Engineer: The target is a PilZ domain-containing protein: MNRLRFLRSPSPAPRPRRFAYPVPWRVDRSAAPHLRLVNDGREPLSGVTVSVAGGSRLRVSGPSSVQPGEAVRASVSGRHPERDTVLVVRWFPPDGREYLWQISL

The starting nanobody, numbered sequentially along its chain, is: QVQLVESGGGSVQAGGSLRLSCAASGRTSSIFSEAWFRQAPGKERENVAVIILVIGRTYYAESVKGRFTISRDNAKNTVYLQMNSLKPEDTAVYYCAANELPKNGVIRLWEFLYWGQGTQVTVSS

Computed backbone of the complex, before any changes:
């Protein structure tokens, strides 16, 4: 007769494995704080969004489905955008997985 | 190294509510995202909810949308899962998870590096 219940650790904890997924974006900062995020990969990227954290404002233009060679423009404004701005880029390649990438200006 | 400790599990009747808590300690300033997963006996672990701390954005599994809410108290380094309108199908061990994302790094939204030990939720008919 066992009346004990055991809290168990999850089965082999799913750590993120190293995955060979090179970030497909090239960041063109030549007109900072106006950025171009160029899809330098070989796949179309869907659901593309850019979000901002910090005290800056963000204006995004370009397609939400970004073909190889196409770009999304991100214009950042505020008091000191170069200092405090973090962008989070989200996209889906054709495999359907959701990726997040964090960059700063 | 980040440590996660869940609490707030228990037994409740269908239609009831519970709030789970997950306290983070250690190198908590490196945490980019936190999530809840669950695993019922004999089933695969499934995604429940995730919050991206820097932008405050949340994502939910379809089976819990409108019933569960993930939130965070940054001062306490604690993430919550408010579970309302509970159903017997919600019975599972619930796990808190956390991930880091270095500057210029990339992650998959539902993959996590750190895990808590779990807390049991049991919903009776």
């Amino acid at each position: 007769m066992n009346r004990l219940r055991f809290l168990r650790s999850p089965s082999p904890a799913p750590r993120p494995r190293r995955f060979a997924y090179p970030v497909p974006w090239r960041v063109d900062r030549s007109a900072a704080p106006h950025l171009r995020l160029v899809n330098d990969g070989r796949e179309p990227l869907s659901g593309v969004t850019v979000s901002v954290a910090g005290g800056s404002r963000l204006r995004v233009s370009g397609p939400s489905s970004v073909q190889p060679g196409e770009a999304v423009r991100a214009s950042v404004s505020g008091r000191h955008p170069e200092r405090d701005t973090v962008l989070v880029v989200r996209w889906f390649p054709p495999d359907g997985r959701e990726y997040l990438w964090q960059i700063s200006l | 190294q980040v440590q996660l400790v869940e609490s707030g599990g228990g037994s409740v009747q269908a239609g009831g509510s519970l709030r789970l808590s997950c306290a983070a300690s250690g190198r908590t300033s490196s945490i980019f995202s936190e999530a809840w997963f669950r695993q019922a006996p004999g089933k695969e672990r499934e995604n429940v909810a995730v919050i991206i701390l820097v932008i405050g954005r949340t994502y939910y599994a379809e089976s819990v949308k409108g019933r569960f809410t993930i939130s965070r108290d940054n001062a306490k380094n604690t993430v919550y899962l408010q579970m309302n309108s509970l159903k017997p199908e919600d019975t599972a061990v619930y796990y808190c998870a956390a991930n880091e994302l270095p500057k210029n790094g990339v992650i998959r939204l539902w993959e996590f590096l750190y895990w808590g030990q779990g807390t049991q939720v049991t919903v009776s008919s």

All structures and binding effects here are computed estimates, untested by experiment.

How does R to I at position 108 affect the binder? This CDR3 arginine lies against target F19, R97 and Y99, hydrogen-bonding to Y99.

Analyst: It probably underperforms the starting sequence, and no reliable pose emerges. Arginine's reach and hydrogen bond may outweigh its repulsion from target R97.

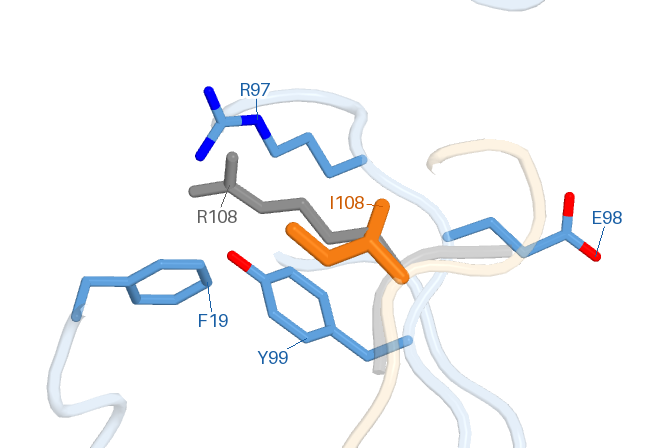
R to I at position 108, with the old side chain gray, the new one orange, and target F19, R97 and Y99 blue. Throughout, dashed lines are the polar contacts of just the one model drawn; the text counts only contacts that most of the models share.

Engineer: Does L to R at position 109 hurt? This CDR3 leucine pairs backbones with target E98 and touches E98 and L100.

Analyst: Yes, predicted binding falls sharply, with no dependable pose. Leucine's fit seems more useful here than a charge opposite target E98.

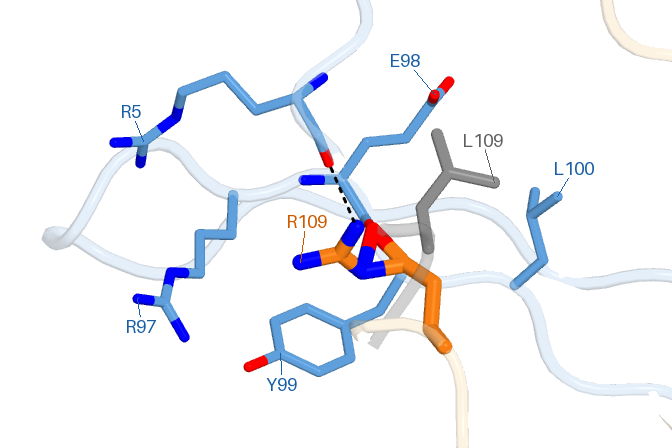
L to R at position 109, with target E98 and L100.

Engineer: How is the design with F to L at position 112 expected to bind? This CDR3 ring only grazes target P14, R15 and P16.

Analyst: Much more weakly than the parent sequence, by prediction, and its placement is uncertain. Such light contacts don't explain that; the ring may support the loop's shape.

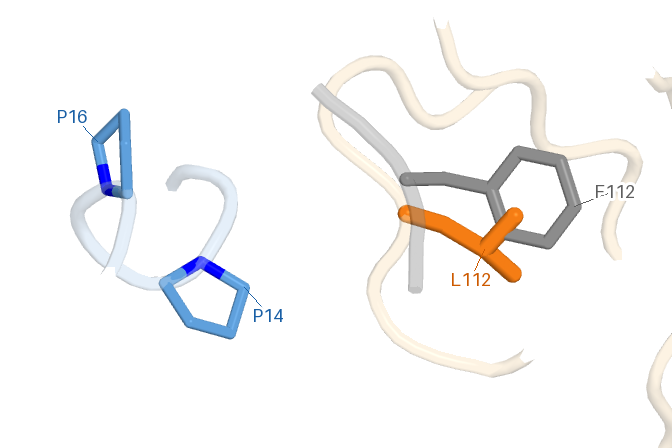
F to L at position 112, beside target P14 and P16.

Engineer: Is predicted binding better or worse with R to G at position 57, N to D at 104 and G to P at 105? Binder R57 hydrogen-bonds to target S51, N104 to W101 and Q102, and G105 to Q102.

Analyst: Far worse in the model, with no convincing pose. Proline lacks an amide hydrogen and could disrupt backbone pairing, though no substitution is isolated.

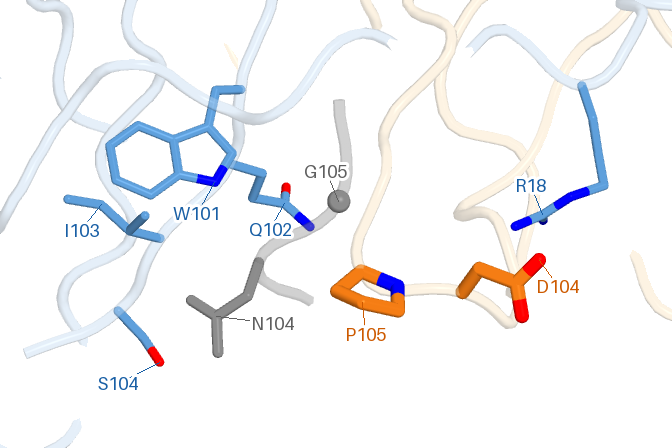
N to D at position 104 and G to P at 105, overlaid on the parent's pose near target W101 and Q102.

Engineer: What comes of V to P at position 106 with L to D at 113? The valine nestles among target F19, V23, W91, Y99 and W101; the leucine meets target R15 and P16.

Analyst: Impaired predicted binding, without a settled pose. Either substitution could sacrifice nonpolar packing.

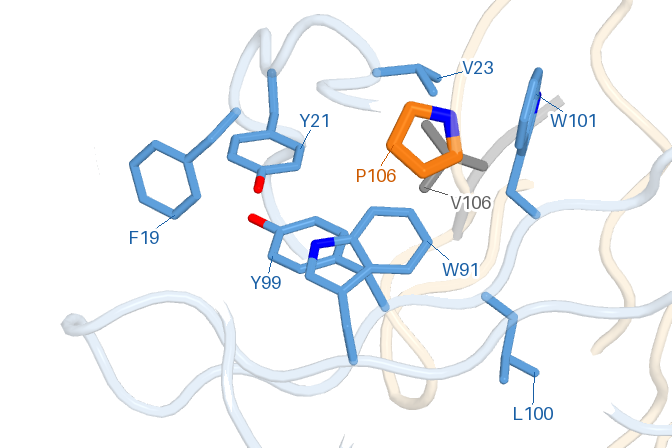
V to P at position 106, among target F19, V23, W91, Y99 and W101.

Engineer: Evaluate N to K at position 99, V to M at 106 and F to I at 112. Binder V106 occupies that aromatic patch, while N99 skims target P16 and F112 skims P14 through P16.

Analyst: The design probably falls far below the parent sequence and cannot be placed reliably. Methionine may crowd the patch, or losing binder F112 may again be costly.

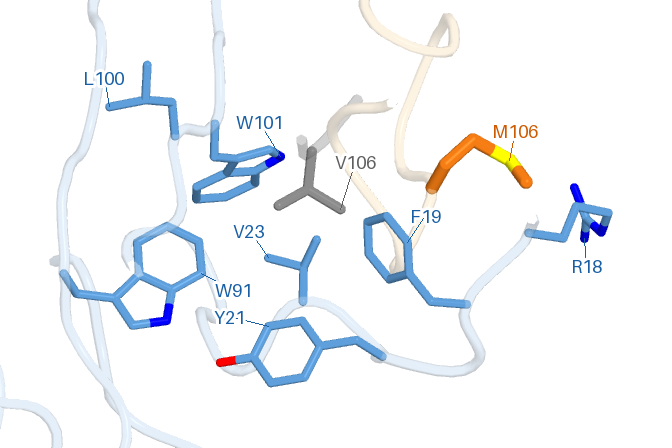
V to M at position 106, overlaid on the parent's pose near target F19, W91 and W101.

Engineer: Does V to T at position 106 alone, in the same patch, hurt?

Analyst: Yes, computed binding drops steeply, leaving no trustworthy pose. Threonine nearly matches valine's shape, so the likely problem is a hydroxyl in nonpolar surroundings.

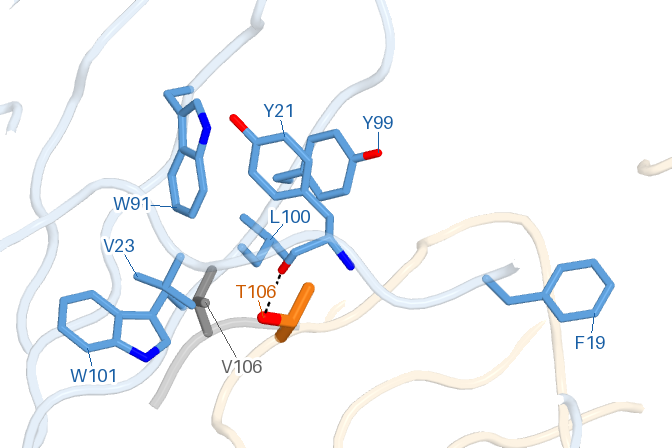
V to T at position 106, with target V23, W91, Y99 and W101.

Engineer: Describe modeled binding with I to V at position 55 and R to E at 57. In CDR2, the isoleucine touches target S51, A53 and V88, and the arginine hydrogen-bonds to S51.

Analyst: It is predicted to be tighter, and this becomes the parent sequence. Binder V55 meets target S51, V52 and V88, and E57 rests against S51, while binder V54 leaves target A53. Glutamate may better suit nearby target R90, but the two effects aren't separated.

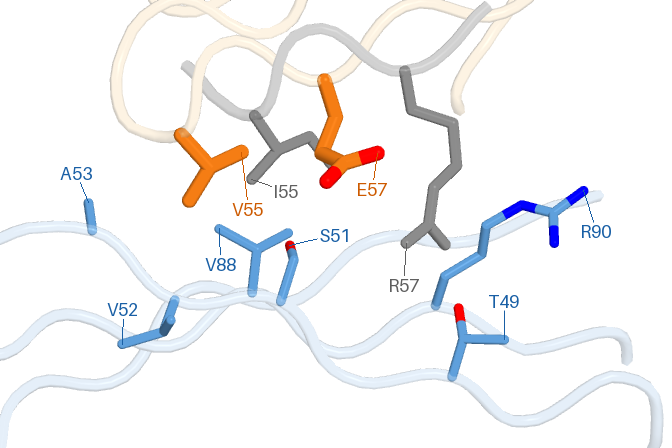
I to V at position 55 and R to E at 57, with target S51, V88 and R90.

Engineer: Is the design with V to R at position 54 and Y to L at 59 predicted to bind better or worse? These CDR2 residues touch target V86 and R90, respectively.

Analyst: Much worse, the prediction suggests, with the pose unresolved. Arginine may fit poorly against a nonpolar residue, and leucine cannot offer target R90 an aromatic face.

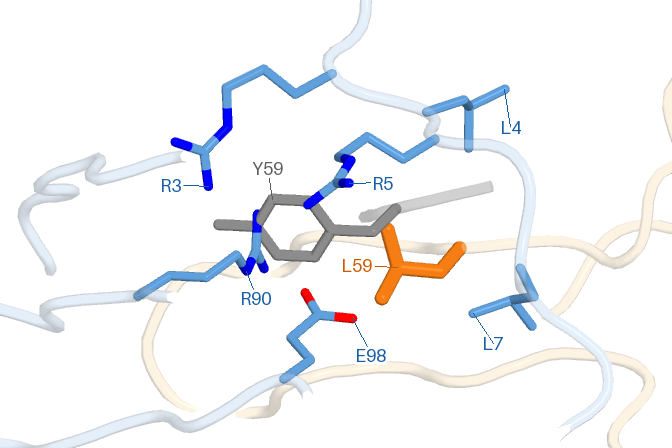
Y to L at position 59, near target R90 and E98.

Engineer: Characterize L to I at position 109, where leucine still contacts target E98 and L100.

Analyst: Modeled binding is impaired. Those contacts persist, the pose shifts, and binder E57 gains a hydrogen bond to target S51. The contacts don't explain the decline; branching nearer the backbone may fit less well.

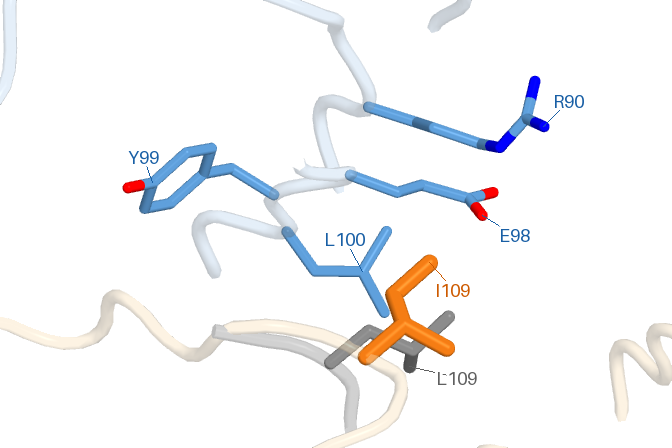
L to I at position 109, against target E98 and L100.

Engineer: How do V to M at position 55 and G to L at 105 fare? The valine touches target S51, V52 and V88; the glycine pairs backbones with target Q102.

Analyst: They probably underperform the parent sequence by a wide margin, with no credible pose. Extra bulk at either site could obstruct the target's strands.

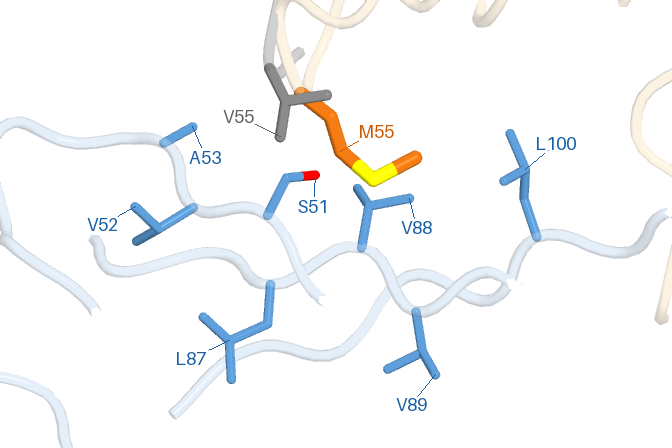
V to M at position 55, overlaid on the parent's pose near target S51, V52 and V88.

Engineer: Does L to P at position 113 hurt? The leucine now just brushes target R15.

Analyst: Yes, severely in the prediction, and no clear pose forms. That faint contact explains little; proline may distort the end of CDR3.

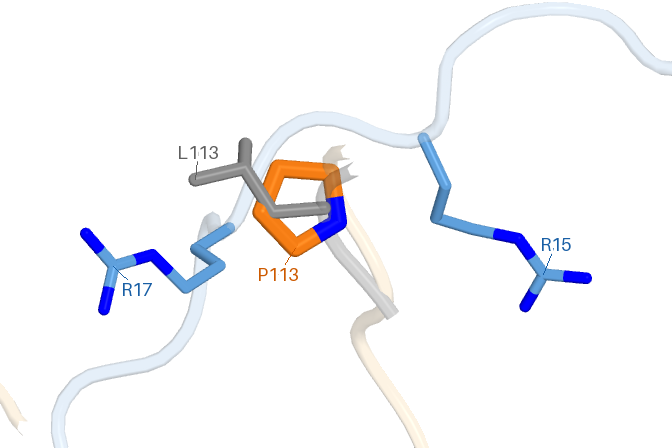
L to P at position 113, overlaid on the parent's pose beside target R15 and R17.

Engineer: Describe computed binding with V to L at position 106, I to Y at 107 and L to R at 109. The valine touches target V23, W91 and Y99; the others pair backbones with target L100 and E98, respectively.

Analyst: It is expected to be far weaker, with no reliable placement. The arginine substitution is already very costly alone, so the others' effects are unclear.

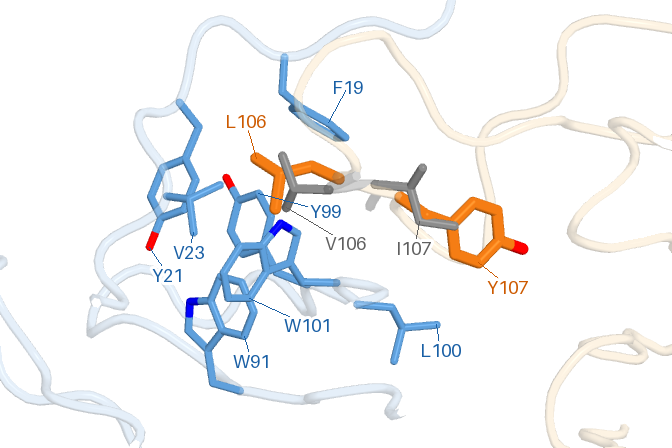
V to L at position 106 and I to Y at 107, with target V23, W91, Y99 and L100.

Engineer: Is predicted binding better or worse with V to I at position 55, Y to E at 59 and P to D at 102? The valine meets target S51, V52 and V88, the tyrosine meets target R90, and the CDR3 proline has no consistent partner.

Analyst: Better, by prediction, making this the parent sequence. In a shifted pose, binder I55 touches target S51 and V88, and E59 forms a salt bridge with target R90 despite nearby E98. Binder D102 touches target A20, and both D102 and N104 hydrogen-bond to target Y21's backbone. These polar gains may together offset binder V106 losing its earlier packing.

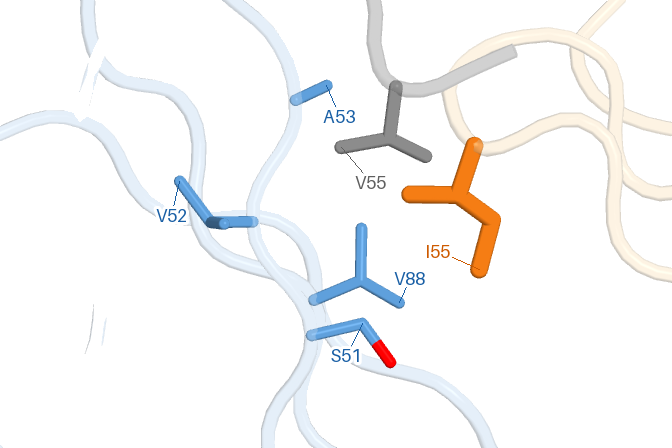
V to I at position 55, with target S51 and V88.

Engineer: What follows from L to I at position 101 and G to D at 105? Both contact target Q102, leucine by packing and glycine through its backbone.

Analyst: Impaired computed binding. Binder I101 keeps its contact, but the pose moves, D105 loses the backbone bond, and the bonds to target Y21's backbone disappear. The loop may need glycine's flexibility, though either substitution could contribute.

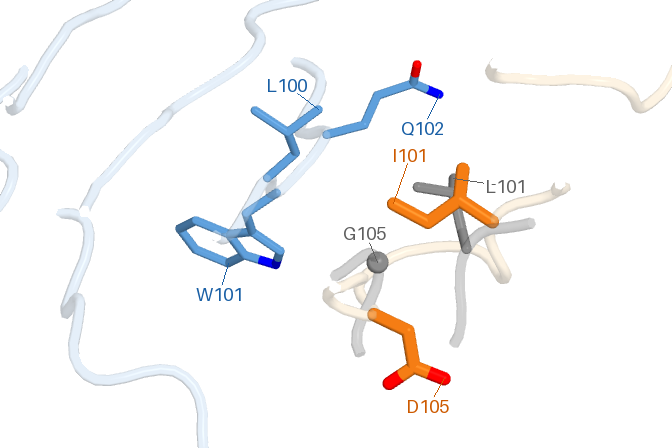
L to I at position 101 and G to D at 105, beside target L100, W101 and Q102.

Engineer: Evaluate I to F at position 52, a CDR2 residue resting on target L100.

Analyst: It probably underperforms the parent sequence. The ring still meets target L100, but despite gains elsewhere, binder I55 and E57 lose target S51. Its bulk may displace CDR2.

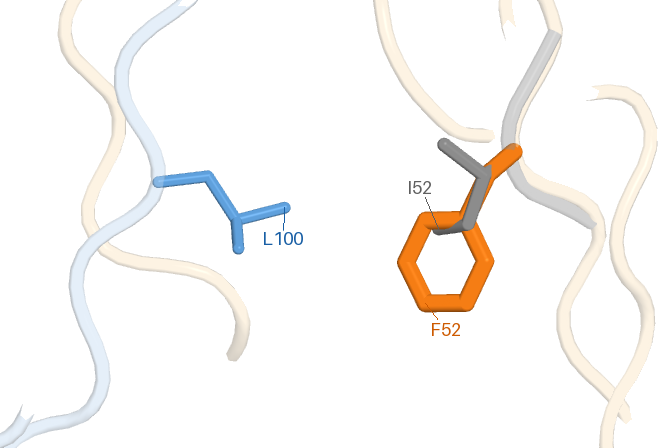
I to F at position 52 near target L100, with the parent overlaid on the new pose.

Engineer: Do E to L at position 57 and V to I at 106 hurt? The glutamate now hydrogen-bonds to target S51 and forms a salt bridge with R90; the valine touches target Y21 and W101.

Analyst: Yes, predicted binding suffers greatly. The pose shifts and binder I106 adds target V23 and Y99, but L57 has no lasting contact and D102 loses target A20 and Y21. The polar losses plausibly outweigh the added packing.

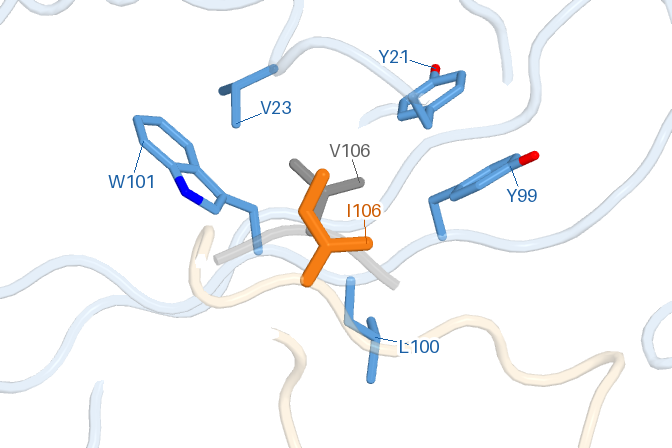
V to I at position 106, among target Y21, V23, Y99 and W101.

Engineer: How is the design with I to M at position 107 expected to bind? The isoleucine pairs backbones with target L100.

Analyst: More tightly in the model, so it becomes the parent sequence. Methionine keeps that bond and adds packing against target L100, which binder L109 releases as the pose adjusts. A flexible, unbranched chain may reach this surface more easily.

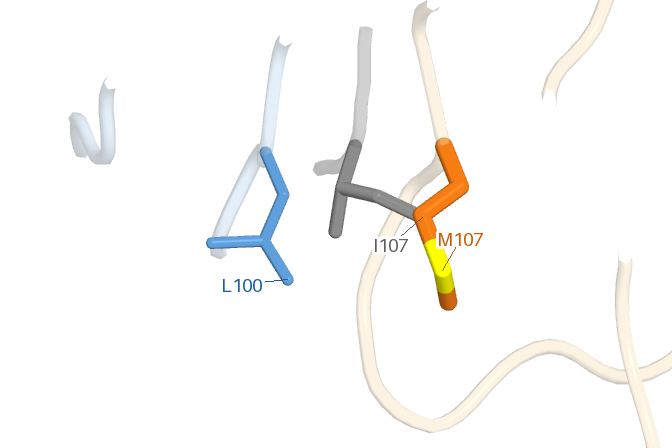
I to M at position 107, against target L100.

Engineer: Is the design with G to K at position 105, R to S at 108 and F to L at 112 predicted to bind better or worse? The glycine bonds to target Q102, the arginine contacts target Y21, R97 and Y99, and the phenylalanine has no stable target partner.

Analyst: Far worse, as modeled. The pose shifts; binder K105 keeps the backbone bond, S108 retains only packing against target Y99, and L112 stays unengaged. Earlier single substitutions implicate positions 108 and 112 without settling their shares.

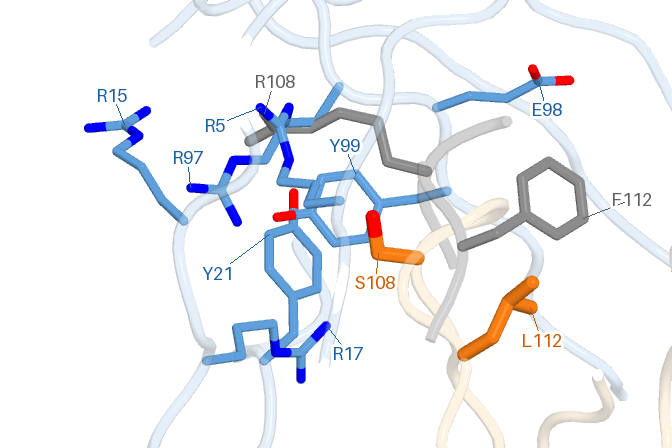
R to S at position 108 and F to L at 112, with target Y21, R97 and Y99.

Engineer: Which design is best overall?

Analyst: The one carrying R to E at position 57, Y to E at 59, P to D at 102 and I to M at 107. It is predicted to bind far better than the start, with a confidently modeled interface: QVQLVESGGGSVQAGGSLRLSCAASGRTSSIFSEAWFRQAPGKERENVAVIILVIGETEYAESVKGRFTISRDNAKNTVYLQMNSLKPEDTAVYYCAANELDKNGVMRLWEFLYWGQGTQVTVSS

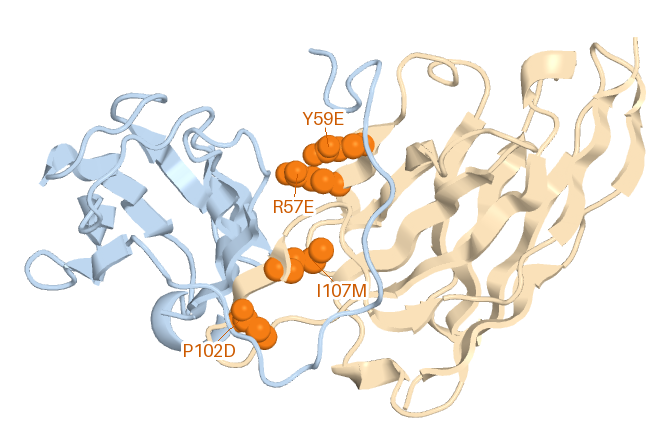
The final complex, with the target pale blue, the binder pale orange, and side chains differing from the start as orange spheres.

Engineer: What does this target want from a binder?

Analyst: The predictions favor a CDR3 whose backbone at 105, 107 and 109 pairs with target Q102, L100 and E98. They prefer glycine at binder position 105, valine at 106 against the aromatic patch, methionine at 107, arginine at 108 and leucine at 109. Nonpolar binder F32, I52 and I55 cover target V88 and L100. Glutamates at 57 and 59 engage target R90, and aspartate at 102 reaches target Y21's backbone, although each acid arrives alongside other substitutions.

They disfavor polarity at binder position 106, arginine or isoleucine at 109, phenylalanine at 52, proline at 113, and replacing F112, even though it hardly meets the target.